Editing an antibody Fv against ThiS

A lone phenylalanine, just past a run of four glycines, marked the tail of the target, the bacterial sulfur carrier protein ThiS. The binding site spanned this tail, neighbouring strands and an acidic loop. All structures and binding effects described here were computed, and none was measured.

Target: MISLEVNGKAVQLEGPTPLLAYIEQLGVNPRTVAVEHNGEILERTAYASITLRDGDRVEIVRMVGGGGFL

Starting Fv: VH: QVQLVQSGAEVKKPGSSVKVSCKASGGSIKKSAVSWVRQAPGQGLEWMGWIISILGTTNYAQKFQGRVIITADESSNTAYMELNSLKSEDTAVYYCAKGPDVKIREYRLLWPDGFDIWGQGTMVTVSS VL: DIVLTQTPLSLPVSLGDQASISCRSSQSLLDDYGDTYLHWYLQKPGQSPKLLIYKVSNRASGVPDRFSGSGSGTDFTLKISRVEAEDLGVYFCSQDLPGYPITFGAGTKLELK

This is the structural model for those sequences.
């Protein structure tokens, strides 16, 4: 079991979990979100190389801004 | 402080294409939305689109969809705007401009609060 | 698209005058989180636009306090308390409300009488 924080809430997982697998478990298209991992906004190309581990802090959020279409 | 320096003026024939560069120094453009804005002679400002390099995402104003391609090269810290099928009404000064780096607040990724940094502009003249 | 209507389009002044420029949006620029996405730029002759005011009333770095912005919802005002020669040029309002294309007003030319 690992414990981490996702979007400000405590989450428990069975073990180290690939970021992309976790996003898919949420039912979310990875291309539609931005990710901050331990204080760093990730490059999209880095999503495939990140594994969520015990004590991590993750923000998985929608992309919303000027010149964007919802 | 970041500075944006654009490529030089161009004279083009109708039906051709132009590619304008926008090189940043004093900081990376990777985490910001870099926009392209044009201004026809004696006219106002018209937003064309942006790129957010860290997210691999572009968006274009509907008027330019299908004719504009905005790209970035991370290794050279340079953004590009290519406009295809040029017409005389595309004669304008083309600016690159950016706001602050993107940030996450209240479970949203936010980007630019206005354009605080502008390139010097690139005159593109389309004439036969 | 969100339309920004500036008035007046031309504003003749004498140095030392107070100037007031209006920008009206075709819809509210207020989001659900209390931010309002209206900005002001000055373009001096032969130069790139320069950000003056962001989010209605916040002066950008290095902008003198004789510039002030106000307004809410759809109605916005830029004021210059005492016009100086360096303030001459074209003023644009702009909006970048999330989810909408970025748009600009047509501009207000501040010029000497």
């Amino acid at each position: 079991m690992i414990s981490l924080e996702v979007n400000g809430k405590a989450v428990q997982l069975e073990g180290p979990t690939p970021l992309l697998a976790y996003i898919e478990q949420l039912g979310v298209n990875p291309r539609t979100v931005a990710v901050e991992h331990n204080g760093e906004i990730l490059e999209r190309t880095a999503y495939a190389s990140i594994t969520l581990r015990d004590g991590d802090r993750v923000e998985i959020v929608r992309m919303v801004g000027g010149g964007g279409f919802l | 402080q970041v500075q944006l320096v654009q490529s030089g003026a161009e004279v083009k024939k109708p039906g051709s294409s132009v590619k304008v560069s926008c090189k940043a120094s004093g900081g990376s453009i990777k985490k910001s939305a870099v926009s392209w804005v044009r201004q026809a002679p004696g006219q106002g400002l018209e937003w064309m689109g942006w790129i957010i390099s860290i997210l691999g995402t572009t968006n274009y104003a509907q008027k330019f969809q299908g004719r504009v391609i905005i790209t970035a090269d991370e290794s050279s810290n340079t953004a590009y705007m290519e406009l295809n099928s040029l017409k005389s009404e595309d004669t304008a000064v083309y600016y690159c401009a950016k706001g602050p780096d993107v940030k996450i607040r209240e479970y949203r990724l936010l980007w630019p609060d206005g354009f605080d940094i502008w390139g010097q502009g690139t005159m593109v003249t389309v004439s036969s | 698209d969100i339309v920004l209507t500036q008035t007046p389009l031309s504003l003749p002044v004498s140095l030392g005058d107070q100037a007031s420029i209006s920008c009206r949006s075709s819809q509210s620029l207020l989001d659900d989180y209390g931010d309002t996405y209206l900005h002001w730029y000055l373009q001096k002759p032969g130069q790139s636009p320069k950000l003056l005011i962001y989010k209605v009333s916040n002066r950008a770095s290095g902008v003198p306090d004789r510039f002030s912005g106000s307004g809410s919802g759809t109605d916005f005002t830029l004021k210059i308390s005492r016009v100086e020669a360096e303030d001459l040029g074209v003023y644009f309002c702009s909006q970048d409300l999330p989810g909408y294309p970025i748009t600009f007003g047509a501009g207000t030319k501040l010029e000497l009488k």

Residues are numbered sequentially along each chain, not by an antibody convention. Antibody residues are marked heavy or light, and all others belong to the target. Each design was built on the template, the best sequence up to that point.

Design 1. Our model suggested that G to N at light position 99 did not affect recognition of the target. This CDR-L3 glycine had formed a backbone hydrogen bond with G65. Asparagine lost that bond and only grazed G65, G68 and F69, so the bond appeared dispensable. The template was kept.

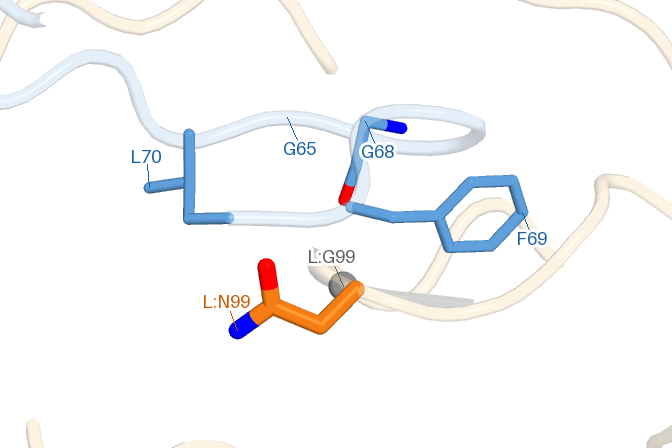
Light G to N at position 99 near G65, G68 and F69, with the old side chain gray, the new one orange and target residues blue. These views use one predicted model apiece and draw its polar contacts as dashes; only those that persist from model to model count as bonds in the text.

Design 2. Y to H at heavy position 107 was annotated as affinity-enhancing in the prediction. Tyrosine, in CDR-H3, had rested against N7. Histidine kept that contact and added a hydrogen bond to E59, which heavy I104 now also touched. A compact ring able to donate a hydrogen bond probably suited this acidic strand. This design became the template.

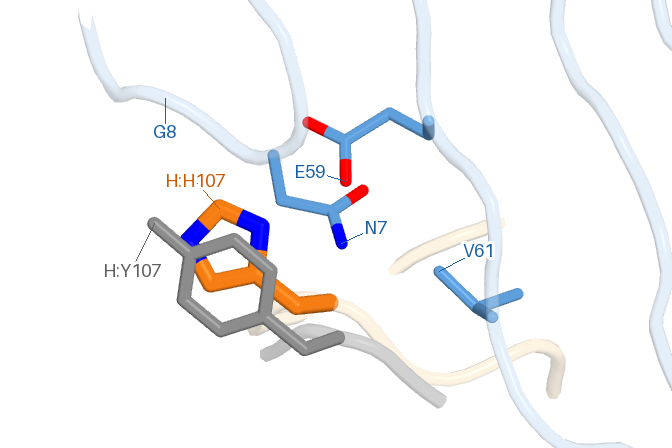
Heavy Y to H at position 107, with N7 and E59.

Design 3. Taken alone, I to L at heavy position 54 was predicted to bind about as tightly as the template. Isoleucine, in CDR-H2, had lain along I41, L42 and E43. Leucine gave up L42 but preserved the backbone hydrogen bond with R44, and nearby CDR-H3 contacts rearranged. Either aliphatic shape seemed acceptable. The edit was not carried forward.

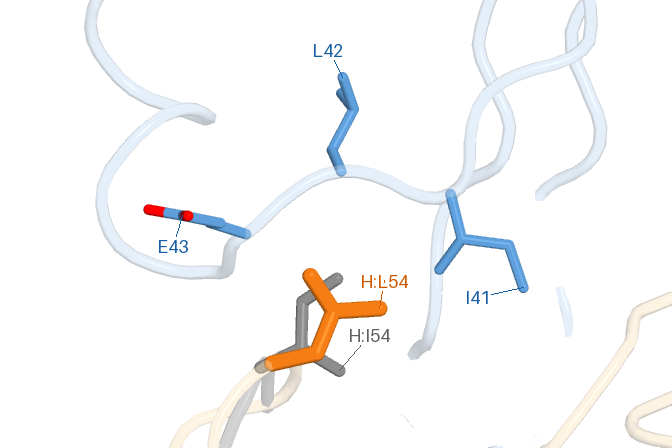
Heavy I to L at position 54, with I41, L42 and E43.

Design 4. The model indicated that D to S at light position 96 left recognition unchanged. Aspartate, in CDR-L3, had only brushed G66, and serine brushed G65 and G66. With so little contact, the charge apparently mattered little. The template stayed.

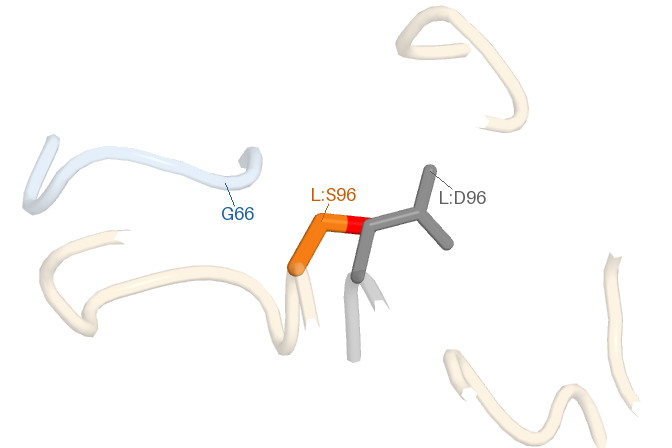
Light D to S at position 96, with G66.

Design 5. I to L at heavy position 54 together with L to N at heavy position 109 received a computed annotation of affinity-reducing. Heavy L54 retained its bond with R44, touching L42 and E43 but not I41. Heavy L109, in CDR-H3, had contacted A34 and M63 and made backbone hydrogen bonds with R62 and V64. Asparagine kept only M63, and heavy W111 lost its bond to G66. Since the position 54 edit had been neutral alone, the likelier cause was a polar amide on a hydrophobic patch. Neither edit was kept.

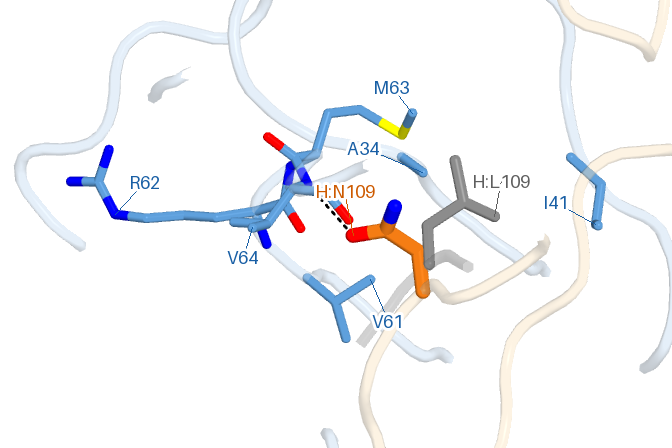
Heavy L to N at position 109, with A34, R62, M63 and V64.

Design 6. On its own, I to L at heavy position 104 was predicted to bind far less tightly than the template. Isoleucine, in CDR-H3, had sat against E36, E59 and V61. Leucine additionally reached A34 and V35 and formed a backbone hydrogen bond to E36, but the pose shifted. Heavy W47 and W50 left G67, and heavy I54 lost its bond with R44. Moving the side-chain branch seemed to buy local contacts at the expense of the wider fit. The template stood.

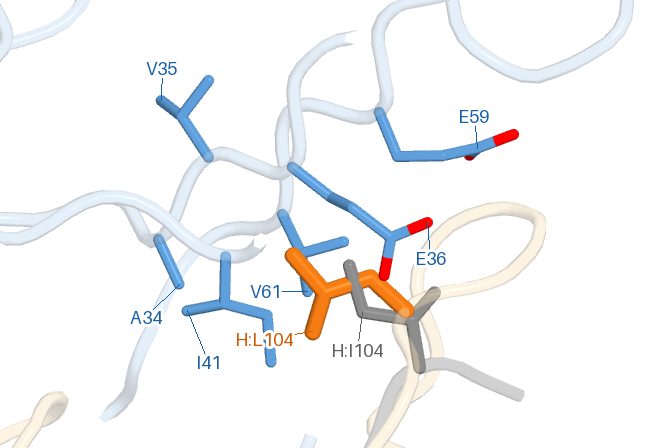
Heavy I to L at position 104, with A34, V35, E36, E59 and V61.

Design 7. Our model suggested that I to A at heavy position 104 hindered recognition. Alanine still touched E36 and E59 but no longer V61, which heavy L109 picked up, and heavy W50 lost G67. A methyl group was probably too small to fill the space. Together with the leucine result, this implied that both size and shape counted. Isoleucine was retained.

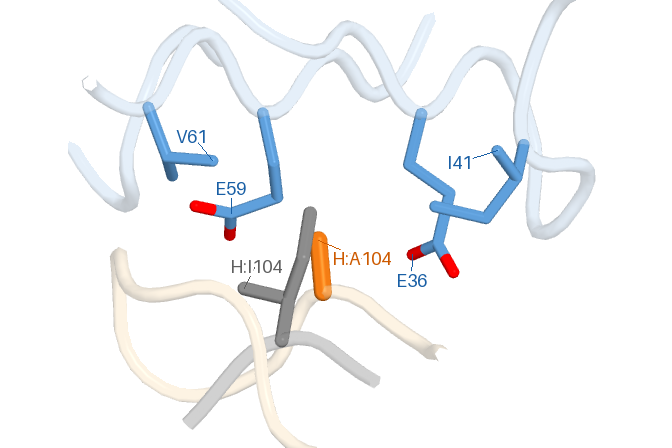
Heavy I to A at position 104, with E36, E59 and V61.

Design 8. The predicted annotation for Y to R at light position 100 was affinity-neutral. Tyrosine, in CDR-L3, had bonded to G67 through its backbone, and arginine did so with both G67 and G68. Heavy W111 traded V64 and its G66 hydrogen bond for nonpolar contact with G66. Main-chain pairing plausibly explained the tolerance for such a different side chain. The template was unchanged.

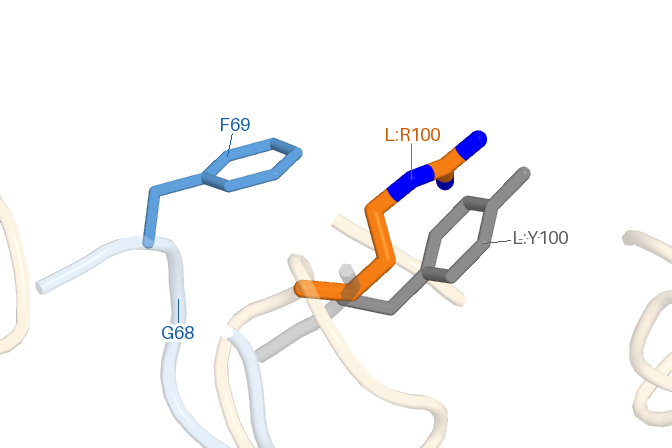
Light Y to R at position 100, with G68 and F69.

Design 9. Taken together, I to D at heavy position 104 and I to Y at light position 102 were predicted to bind far less tightly than the template. The isoleucines had touched E36, E59 and V61, and G66, respectively. The variant could not be placed reliably, so its contacts were unknown. Aspartate might have been repelled by the glutamates, or the CDR-L3 tyrosine might have crowded the tail, but the effects could not be separated. Both edits were dropped.

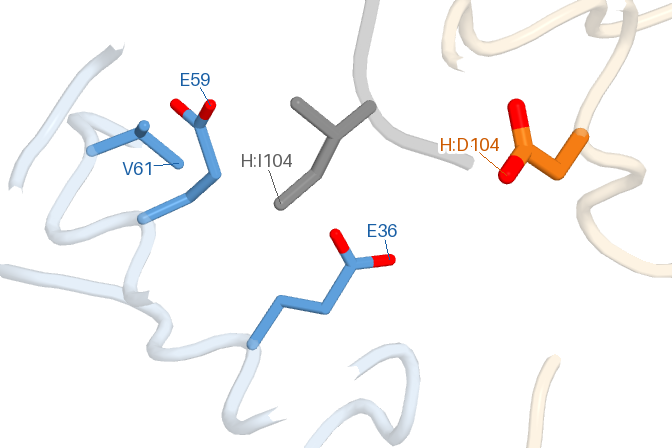
Heavy I to D at position 104, laid onto the earlier design's pose, with E36, E59 and V61.

Design 10. The model indicated that L to I at heavy position 110 made no clear difference to recognition. Leucine, in CDR-H3, had leaned on V64, whereas isoleucine found no lasting partner. That contact appeared peripheral. The template was kept.

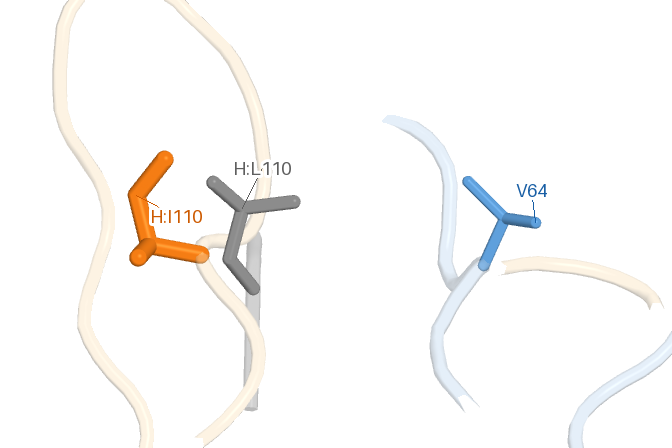
Heavy L to I at position 110, with V64.

Design 11. L to Q at light position 97 with Y to H at light position 100 had a computed annotation of affinity-neutral. Leucine had skimmed G66, and glutamine skimmed G65 and G66. Histidine kept the backbone bond with G67 and added G68, as arginine had. Again, this part of CDR-L3 seemed indifferent to side-chain identity. Neither edit was adopted.

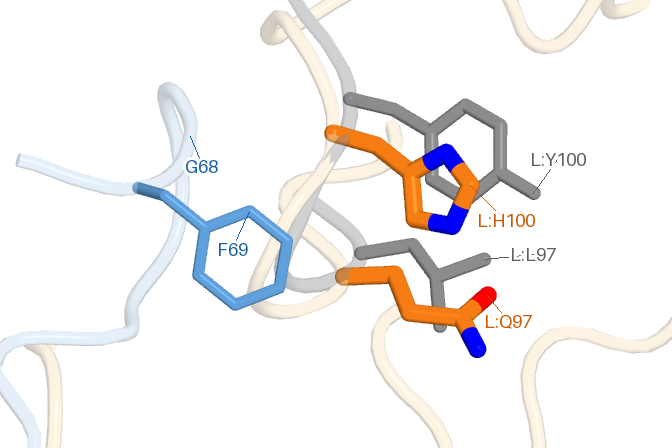
Light L to Q at position 97 and Y to H at position 100, with G68 and F69.

Design 12. Taken alone, L to Y at heavy position 55 was expected to bind less tightly than the template. Leucine, in CDR-H2, had contacted A34 and M63, with a backbone hydrogen bond to R44. Tyrosine kept A34 and M63 and touched R44, but hydrogen-bonded to the L42 backbone instead. Heavy I54 lost its R44 bond, heavy W50 its G67 contact and heavy W111 its G66 bond. Accommodating the hydroxyl may have displaced the loop. The template stayed.

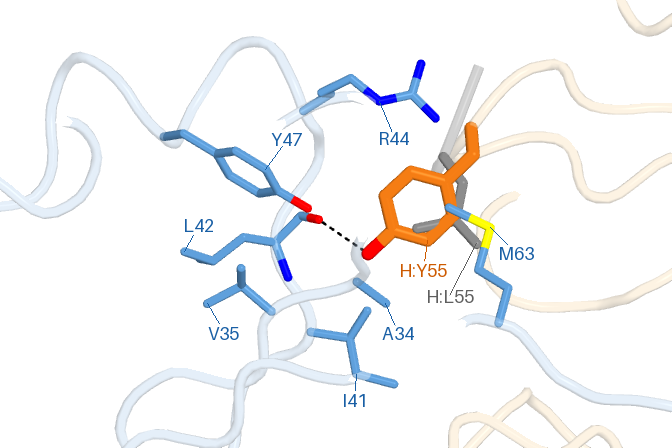
Heavy L to Y at position 55, with A34, L42, R44 and M63.

Design 13. Our model suggested that L to F at heavy position 55 with G to Q at heavy position 56 enhanced recognition. Phenylalanine preserved leucine's contacts, including the R44 bond, and added I41. Glutamine lightly touched R44 and T45, where glycine had made no stable contact. Heavy W50 and T57 gained L70, and A34 passed from heavy L109 to heavy I104. A ring without a hydroxyl plausibly suited this hydrophobic patch, though neither edit was tested alone. This design became the template.

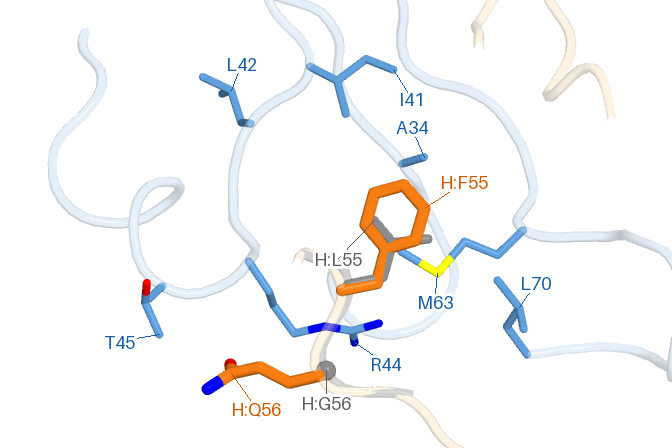
Heavy L to F at position 55 and G to Q at position 56, with A34, I41, R44, T45 and M63.

Design 14. P to G at heavy position 100 was annotated as affinity-enhancing in the prediction. Neither residue held any contact with the target, so contacts did not explain the gain. Glycine may have let CDR-H3 settle in a way proline restricted. This design became the template.

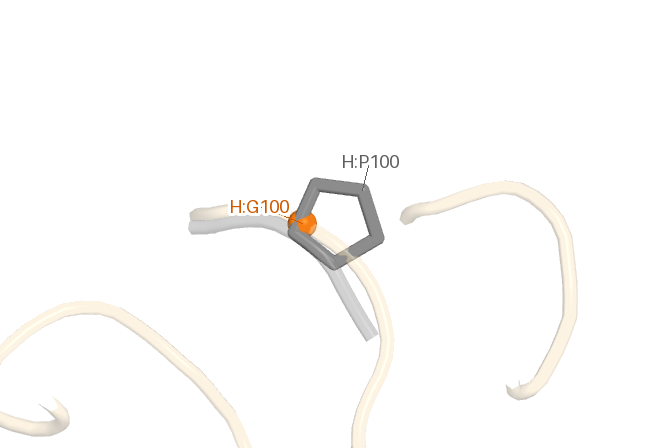
Heavy P to G at position 100, with no target residue close enough to draw.

Design 15. On its own, Q to W at heavy position 56 was predicted to bind less tightly than the template. Tryptophan pressed against T45, which glutamine had only grazed. Heavy L109 gained M63 and heavy W111 gained V64, but heavy N59 lost its hydrogen bond to the F69 backbone and heavy I104 lost E36. The bulky indole possibly disturbed the fit elsewhere. The edit was discarded.

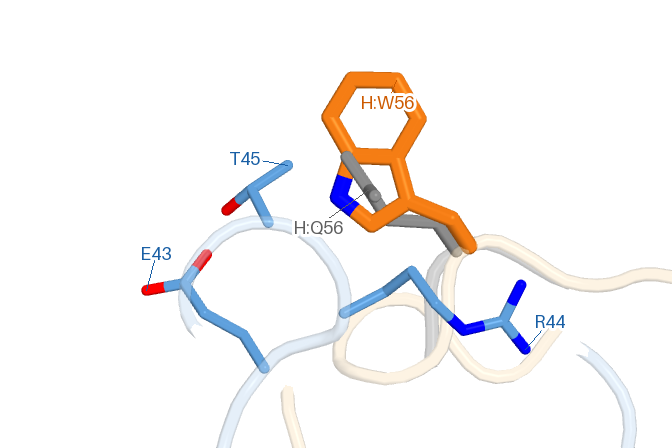
Heavy Q to W at position 56, with R44 and T45.

Design 14 was the best overall, carrying heavy-chain edits L to F at 55, G to Q at 56, P to G at 100 and Y to H at 107. It was predicted to bind far better than the start, with moderate confidence in the modelled interface.

Final Fv: VH: QVQLVQSGAEVKKPGSSVKVSCKASGGSIKKSAVSWVRQAPGQGLEWMGWIISIFQTTNYAQKFQGRVIITADESSNTAYMELNSLKSEDTAVYYCAKGGDVKIREHRLLWPDGFDIWGQGTMVTVSS VL: DIVLTQTPLSLPVSLGDQASISCRSSQSLLDDYGDTYLHWYLQKPGQSPKLLIYKVSNRASGVPDRFSGSGSGTDFTLKISRVEAEDLGVYFCSQDLPGYPITFGAGTKLELK

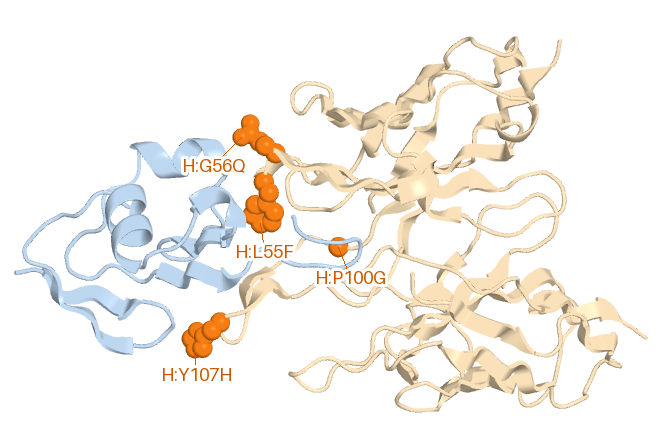
The final complex, with the target pale blue, the binder pale orange and side chains that differ from the start as orange spheres.

Against ThiS, the predictions favored isoleucine at heavy 104 over E36, E59 and V61, with histidine at heavy 107 bonding to E59. They favored an aliphatic residue at heavy 54 and phenylalanine at heavy 55, paired with glutamine at 56, preserving the backbone bonds to R44. Glycine was preferred to proline at heavy 100, and a hydrophobic residue probably suited heavy 109. Heavy W47, W50 and W111 and CDR-L3 held the glycine tail, while heavy K30 and K31 formed salt bridges with E43 and E40, although these tryptophans and lysines were never varied. The light-chain edits at 96, 97, 99 and 100 offered no predicted gain. The predictions argued against shrinking or reshaping heavy 104, tyrosine at heavy 55, tryptophan at heavy 56, and aspartate at heavy 104 combined with tyrosine at light 102.